Editing a nanobody against a DUF721 domain-containing protein

The target is a DUF721 domain-containing protein from Burkholderiales: MIPLEQAVRASTVLSAITQRVAQSQQLLQLTLPLLPPTLRDQVAAGPLDDGVWCVLVNNPAASSKLRQLAPTLLQALQSSGQPVASLRIKVRQHAAG

The starting nanobody, numbered sequentially like the target: QVKLQQSGGGLVQPGGSLRLSCAASESKFRAFRSGWYRQAPGNQRELVATISGDGSIKYADSVKGRFTISRDNAKNTVYLQMNNLEPGDTAVYYCNLILEQGDDTWKLYWGQGTQVTVSS

Predicted complex (target, then binder):
């Protein structure tokens, strides 16, 4: 049996992680209508920390397309009242197969 | 760090004109989106005009034909020319800029706000 304090801390950490994941997914949902349909399947929500939201893309071509839209996305998120001041794009690496 | 300095507001009579300026502090200049917003007491901040990095411009319906957004990239400055001002244009006006920081990061900056008052 784990001590009550350890169980409470673990639950609190899990809740905080779950909330940040939900917030990042909400940001993605707000931006999807602004993306061309062919790009929508190539982006994923990444970390949201201290007002910096990271969007993950599957490959450099998707990154190039998303880069052209980044200012539009950031402005739309601001207009929606989201606490995001910065947008970062990262190309997602799959585990070596 | 980039700082935005606004200027050009004030008190004018209906039908008058004002030109607002929003200057960014020195940094390496890149194509970016910028815009003007306004907030009257008791209301939410609303979009007035935007200009994209490619030069595309959008206006709120309430200001079309009266306001003109422009940009001088050499001076890192965005302008809002406001003509035929009406009492309903009274608000605090804010500019913003979205600048590329490198590393595929974009950051949004706000100006400090300037009061525009249209009254007889």
């Amino acid at each position: 049996m784990i001590p009550l304090e350890q169980a409470v801390r673990a639950s609190t950490v899990l809740s905080a992680i779950t909330q940040r994941v939900a917030q990042s997914q909400q940001l993605l949902q707000l931006t999807l209508p602004l993306l061309p349909p062919t790009l929508r399947d190539q982006v994923a929500a990444g970390p949201l920390d201290d007002g910096v939201w990271c969007v993950l893309v599957n490959n450099p071509a998707a990154s190039s397309k998303l880069r052209q839209l980044a200012p539009t996305l950031l402005q739309a998120l601001q207009s929606s009242g989201q606490p995001v001041a910065s947008l970062r794009i990262k190309v997602r690496q799959h585990a070596a197969g | 760090q980039v700082k935005l300095q606004q200027s050009g507001g004030g008190l004018v009579q209906p039908g008058g004109s004002l030109r607002l300026s929003c200057a960014a502090s020195e940094s390496k200049f890149r194509a970016f989106r910028s815009g003007w917003y306004r907030q009257a007491p008791g209301n939410q901040r609303e979009l007035v005009a935007t200009i994209s990095g490619d030069g595309s411009i959008k206006y709120a319906d309430s200001v079309k034909g009266r306001f003109t957004i422009s940009r001088d990239n050499a001076k890192n400055t965005v302008y809002l020319q406001m003509n035929n001002l009406e009492p309903g244009d009274t608000a605090v006006y804010y500019c913003n800029l979205i600048l590329e920081q490198g590393d595929d990061t974009w950051k949004l900056y706000w100006g400090q706000g300037t009061q525009v008052t249209v009254s007889s």

None of these binders has been made or tested, and all structures and binding effects are computed predictions.

The first round, R33Q/W106Y, is predicted to be favorable for binding. In the binder's CDR1, Q33 stays against target P71 but gives up arginine's contact with Q75 and hydrogen bond to T72. In CDR3, Y106 loses tryptophan's contacts with target P71 and I89, keeps those with R67, A70 and the L87 backbone, and adds a hydrogen bond to R67. Binder K107 also gains contact with target A85. A ring with a polar tip may suit this spot, though neither edit can claim the gain alone. The pair becomes the baseline.

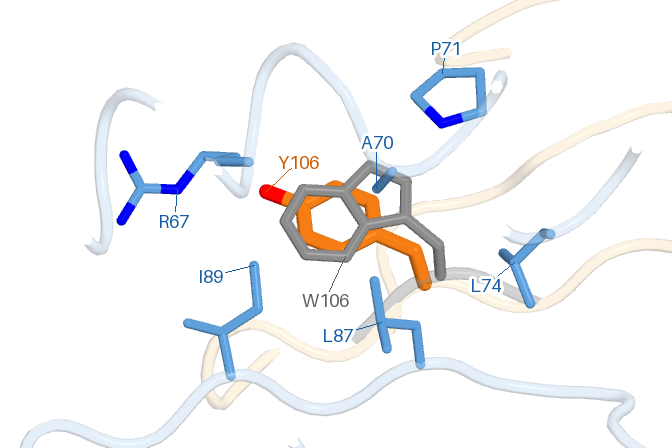
W106Y beside target R67, A70, P71 and L87, with the old side chain in gray, the new one in orange and target residues in blue. Dashes in these pictures mark polar contacts in a single prediction; a bond that most other predictions lack is treated as absent in the text.

After Y106R/K107R, predicted binding is sharply reduced, and the variant has no reliable placement on the target. In the baseline, Y106 hydrogen-bonds to target R67, while K107 lies against A85 and S86. Arginine at 106 would put one positive charge beside another, a plausible cause of trouble. The baseline stays.

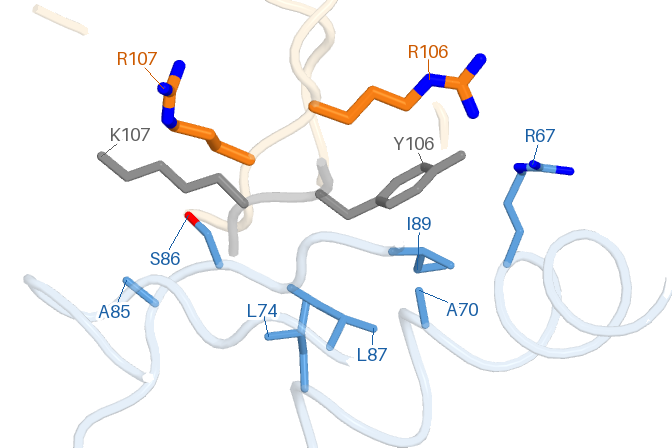
Y106R/K107R laid onto the baseline pose, near target R67, A70, A85 and S86.

The predicted effect of D104F/Y106D is that binding gets much weaker. Binder D104 forms a salt bridge with target R67, which phenylalanine cannot do, and aspartate at 106 has no ring to cover R67 and A70. With no trustworthy pose, I can only infer that moving the negative charge along the loop does not replace those contacts.

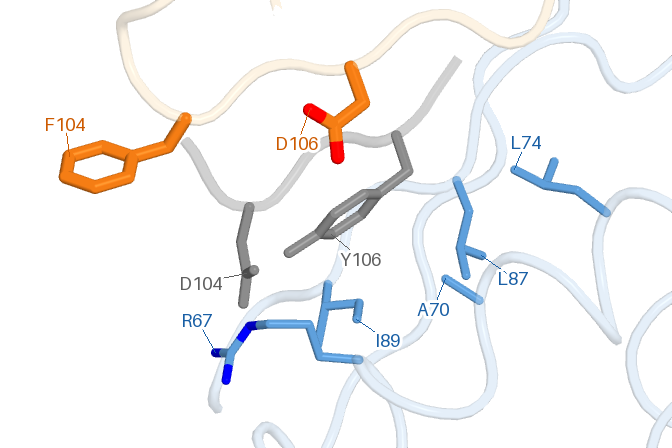
D104F/Y106D laid onto the baseline pose, near target R67, A70 and I89.

D103F/T105S is predicted to be strongly unfavorable, and the binder's position becomes uncertain. In the baseline, D103 only grazes target R88 and I89, while T105 rests against R88 and hydrogen-bonds to it. Serine keeps the hydroxyl but lacks the methyl, and phenylalanine removes a negative charge near that arginine. Either could matter.

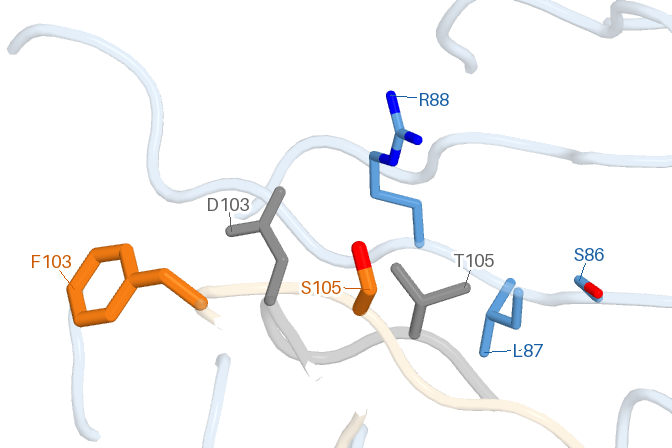
D103F/T105S with target S86, L87 and R88.

With Y106K/K107Q, modelled binding falls a long way and no dependable pose emerges. Lysine, like arginine before it, replaces the ring with a positive charge next to target R67. Glutamine removes the charge from the side chain beside target A85 and S86. The repeated loss of the ring makes 106 my first suspect.

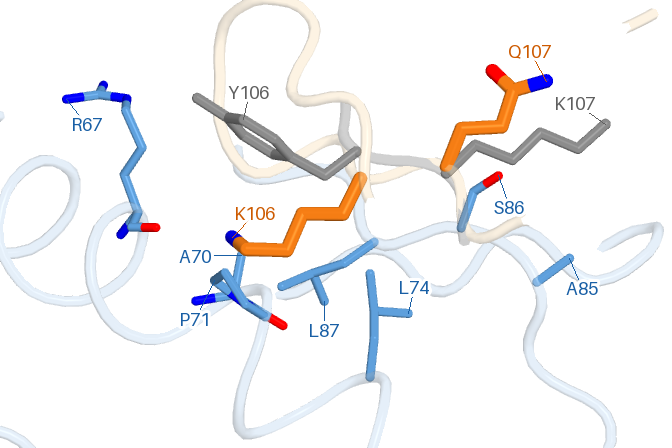
Y106K/K107Q laid onto the baseline pose, near target R67, A70, A85 and S86.

D103G/K107E is expected to make binding much weaker, again without a convincing complex. Glycine removes the acid near target R88 and makes the loop more flexible, while glutamate reverses the charge beside target A85 and S86. The old contacts are modest and do not explain so large a drop.

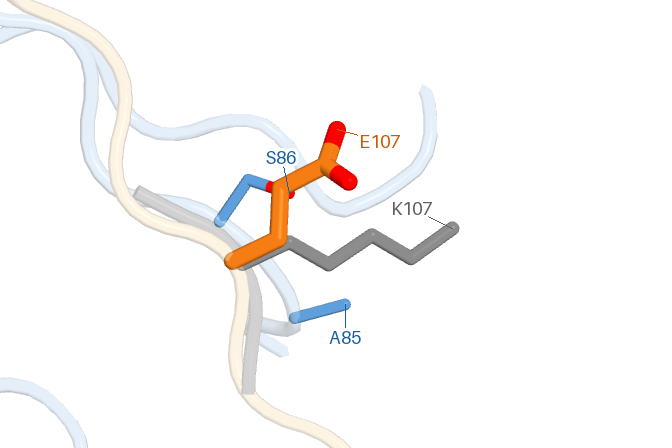
K107E laid onto the baseline pose, beside target A85 and S86.

D103E/L108A is computed to be highly unfavorable. Binder L108 sits against target L74 and Q78, with a backbone hydrogen bond to A85. Alanine only brushes L74 and A85, and that bond disappears. E103 makes just a glancing contact with target R88, and binder T105 no longer rests against it. Alanine probably leaves the hydrophobic patch at L74 underfilled, loosening the neighboring stretch of loop.

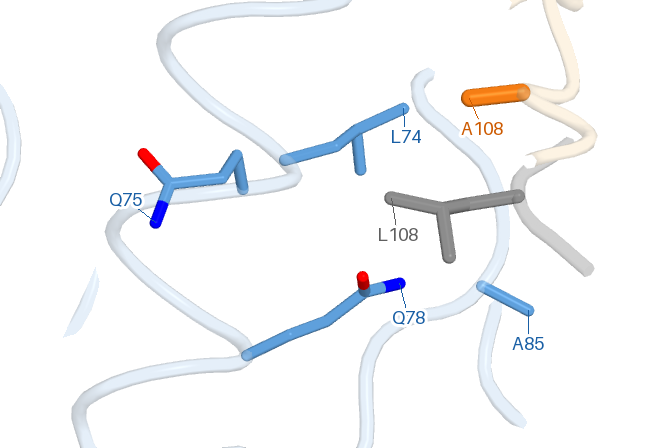
L108A with target L74, Q75, Q78 and A85.

Predicted binding after Q33N/D104E is greatly reduced. Binder N33 still meets target P71, and E104 keeps both the salt bridge to R67 and the backbone hydrogen bond to I89. Only the close packing against I89 goes. Glutamate's extra carbon may spoil the fit, but that small visible change does not fully account for the result.

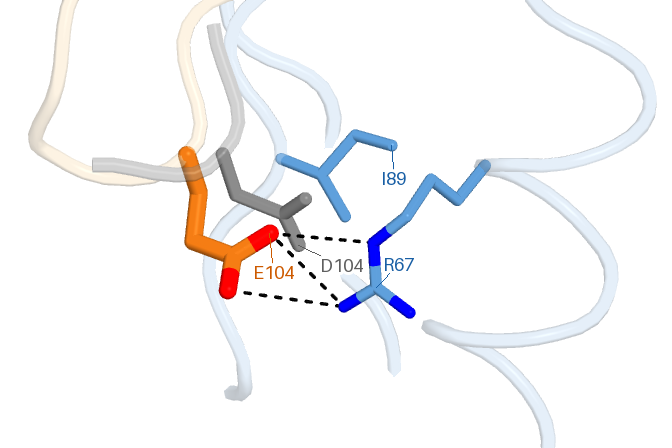
D104E with target R67 and I89.

The computed effect of D104S/L108E is that binding gets far weaker, with the pose left unresolved. Serine cannot form aspartate's salt bridge to target R67, and glutamate brings a charge to where leucine met the hydrophobic L74 of the target. Both look like poor chemical matches, and their effects cannot be separated.

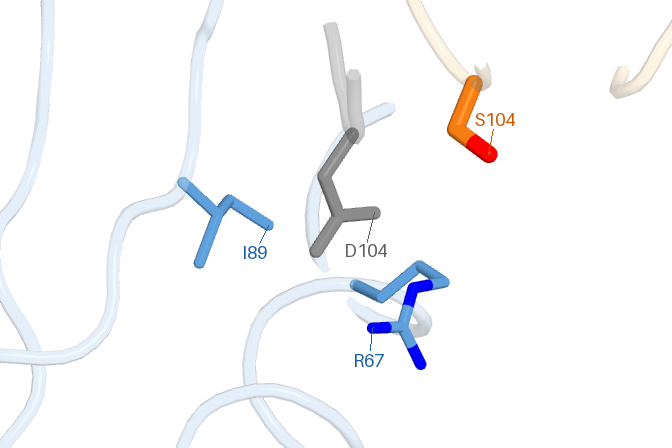
D104S laid onto the baseline pose, near target R67 and I89.

Q33E/K107E is predicted to be very unfavorable, and the binder finds no clear seat. Both edits introduce acids beside uncharged target residues: P71 for position 33, and A85 and S86 for position 107. Those neighbors offer no opposite charge, which may make the acids costly. K107E has now appeared in two large drops, though never alone.

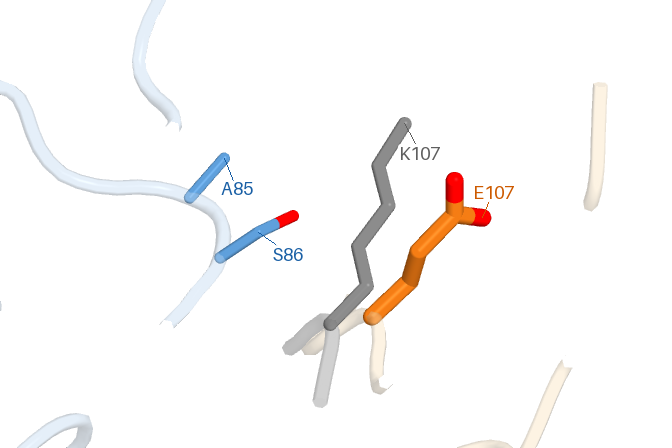
K107E laid onto the baseline pose, next to target A85 and S86.

After T105I/Y106Q, expected binding is much lower and the placement is unreliable. Isoleucine keeps threonine's branched shape but lacks the hydroxyl for bonding to target R88. Glutamine can hydrogen-bond, but offers no broad ring to target R67 and A70. Since it is neutral, charge alone seems unlikely to explain the pattern at 106.

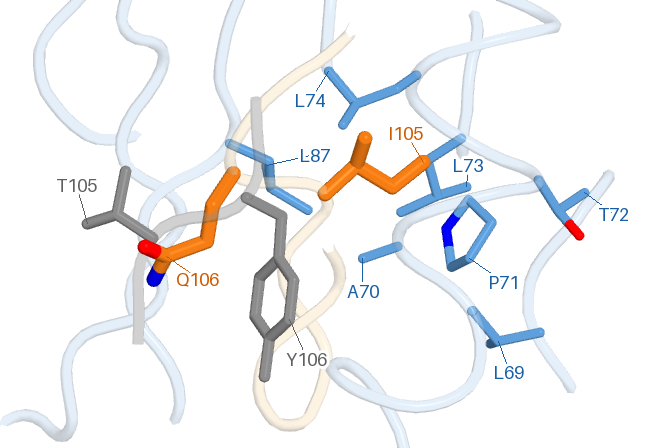
T105I/Y106Q laid onto the baseline pose, with target A70, P71, L74 and L87.

D104P/L108M is expected to weaken binding greatly, leaving no credible pose. Proline removes the charge that pairs with target R67. It also lacks a backbone NH and restricts the chain just where the binder hydrogen-bonds to the backbone of target I89. Methionine keeps a hydrophobic side chain for target L74, so proline seems the likelier cause.

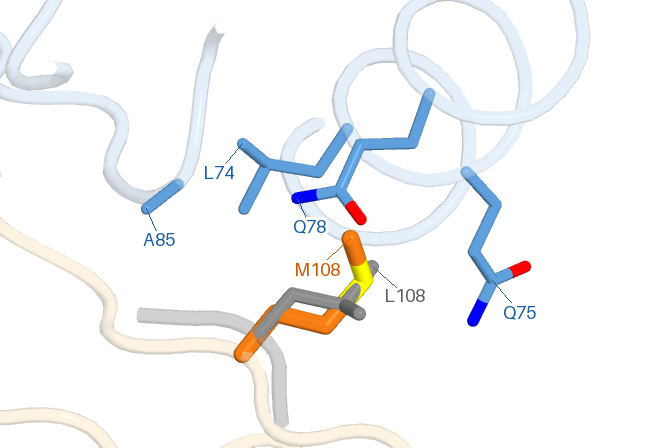
L108M laid onto the baseline pose, near target L74, Q78 and A85.

L108I/Y109K is predicted to be favorable. I108 keeps the contact with target L74 and the backbone hydrogen bond to A85, and now nestles against A85 in place of Q78. Binder K107 loses its close contact with A85. Neither tyrosine nor lysine at 109 touches the target consistently. Isoleucine favors an extended backbone, which may help it lie along the target's strand, although K109 could contribute indirectly. This pair joins the baseline.

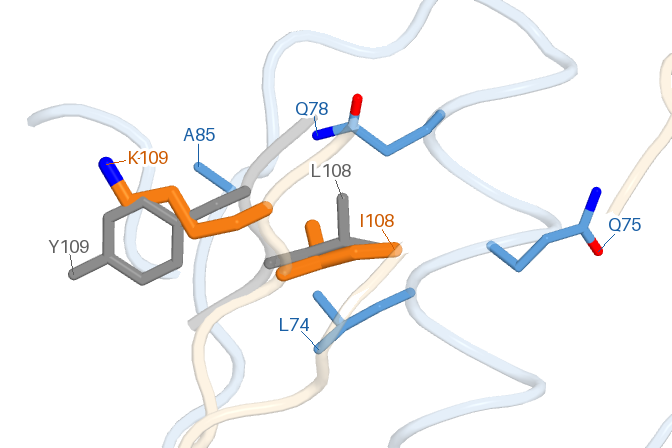
L108I/Y109K with target L74, Q75, Q78 and A85.

Against the new baseline, modelled binding after D104N/Y106S is steeply reduced, and the pose is in doubt. Asparagine has aspartate's shape without its charge, and serine has a hydroxyl without tyrosine's ring or reach. Both original residues engage target R67, so the pair probably undermines that contact from two sides.

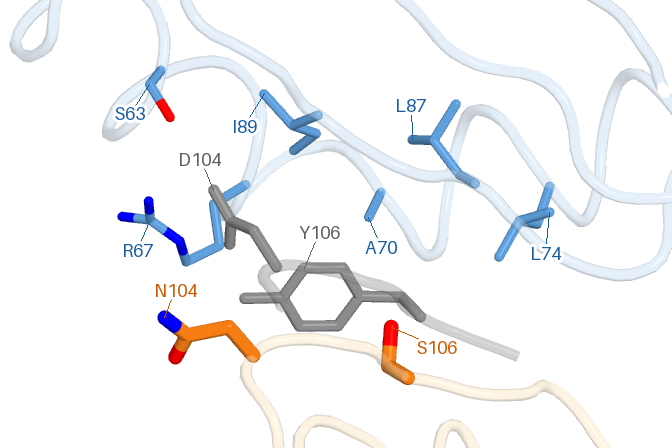
D104N/Y106S laid onto the baseline pose, near target R67, A70, L87 and I89.

The predicted effect of Q33L/D104N is that binding gets much weaker, with no reliable complex. Leucine seems a reasonable neighbor for target P71, where glutamine sat, but asparagine again cannot form the salt bridge to target R67. That points toward D104N, since binder Y106 is intact this time, though it does not clear Q33L.

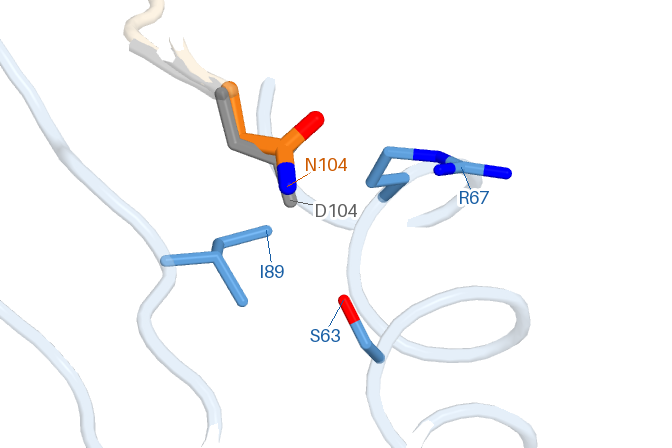
D104N with target S63, R67 and I89.

D103G/Y106H is computed to be strongly unfavorable, and the binder cannot be placed with any certainty. In the current baseline, D103 forms a salt bridge with target R88, which glycine cannot supply. Histidine keeps a ring at 106, but a smaller one that may not span target R67 and A70 as tyrosine does.

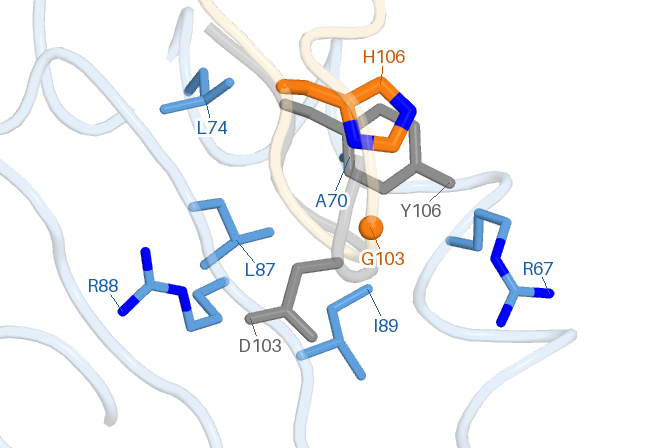
D103G/Y106H laid onto the baseline pose, near target R67, A70 and R88.

After A31I/K107Q, predicted binding is improved. Position 31, in CDR1, has no lasting contact with the target as either alanine or isoleucine. K107 only skims target L74, A85 and S86, and Q107 skims just A85 and S86, so the contacts do not explain the gain. Glutamine is tolerated here, which suggests that Y106K was the main problem in Y106K/K107Q. Both edits are kept.

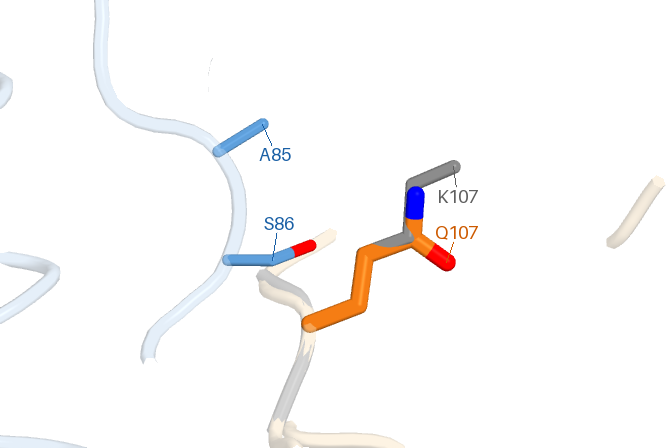
K107Q beside target A85 and S86.

The best design overall carries A31I/R33Q/W106Y/K107Q/L108I/Y109K. Its modelled interface is confident, and it is predicted to bind far better than the starting nanobody.

Its sequence is: QVKLQQSGGGLVQPGGSLRLSCAASESKFRIFQSGWYRQAPGNQRELVATISGDGSIKYADSVKGRFTISRDNAKNTVYLQMNNLEPGDTAVYYCNLILEQGDDTYQIKWGQGTQVTVSS

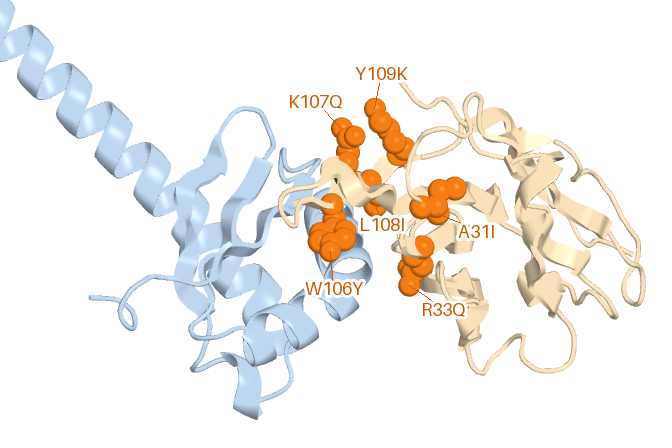
The final complex, with the target in pale blue, the binder in pale orange and side chains that differ from the start as orange spheres.

For this target, the predictions favor a CDR3 that runs along the exposed strand, with binder positions 104, 106 and 108 making backbone hydrogen bonds to target I89, L87 and A85. They favor aspartates at binder 103 and 104 to pair with target R88 and R67, and threonine at 105 against R88. Position 106 suits a large aromatic side chain over target R67 and A70, with tyrosine adding a hydrogen bond. Position 108 suits a branched hydrophobic one against target L74, with isoleucine in the best design.

The rest of the modelled interface covers the target's helix. Binder F32 lies against target R67, Q68 and P71, and binder Q33 and I98 also meet P71. From the binder's framework, Y37 and W110 rest against target Q75, and W110 hydrogen-bonds to Q78.

The predictions discourage replacing the binder's D103 or D104, even with glutamate, and putting a small or non-aromatic residue at 106, alanine at 108, or an acid at 107 or 108. Every edit came with a partner, so these preferences are inferences, best supported at 104 and 106, where many different replacements accompanied large predicted losses.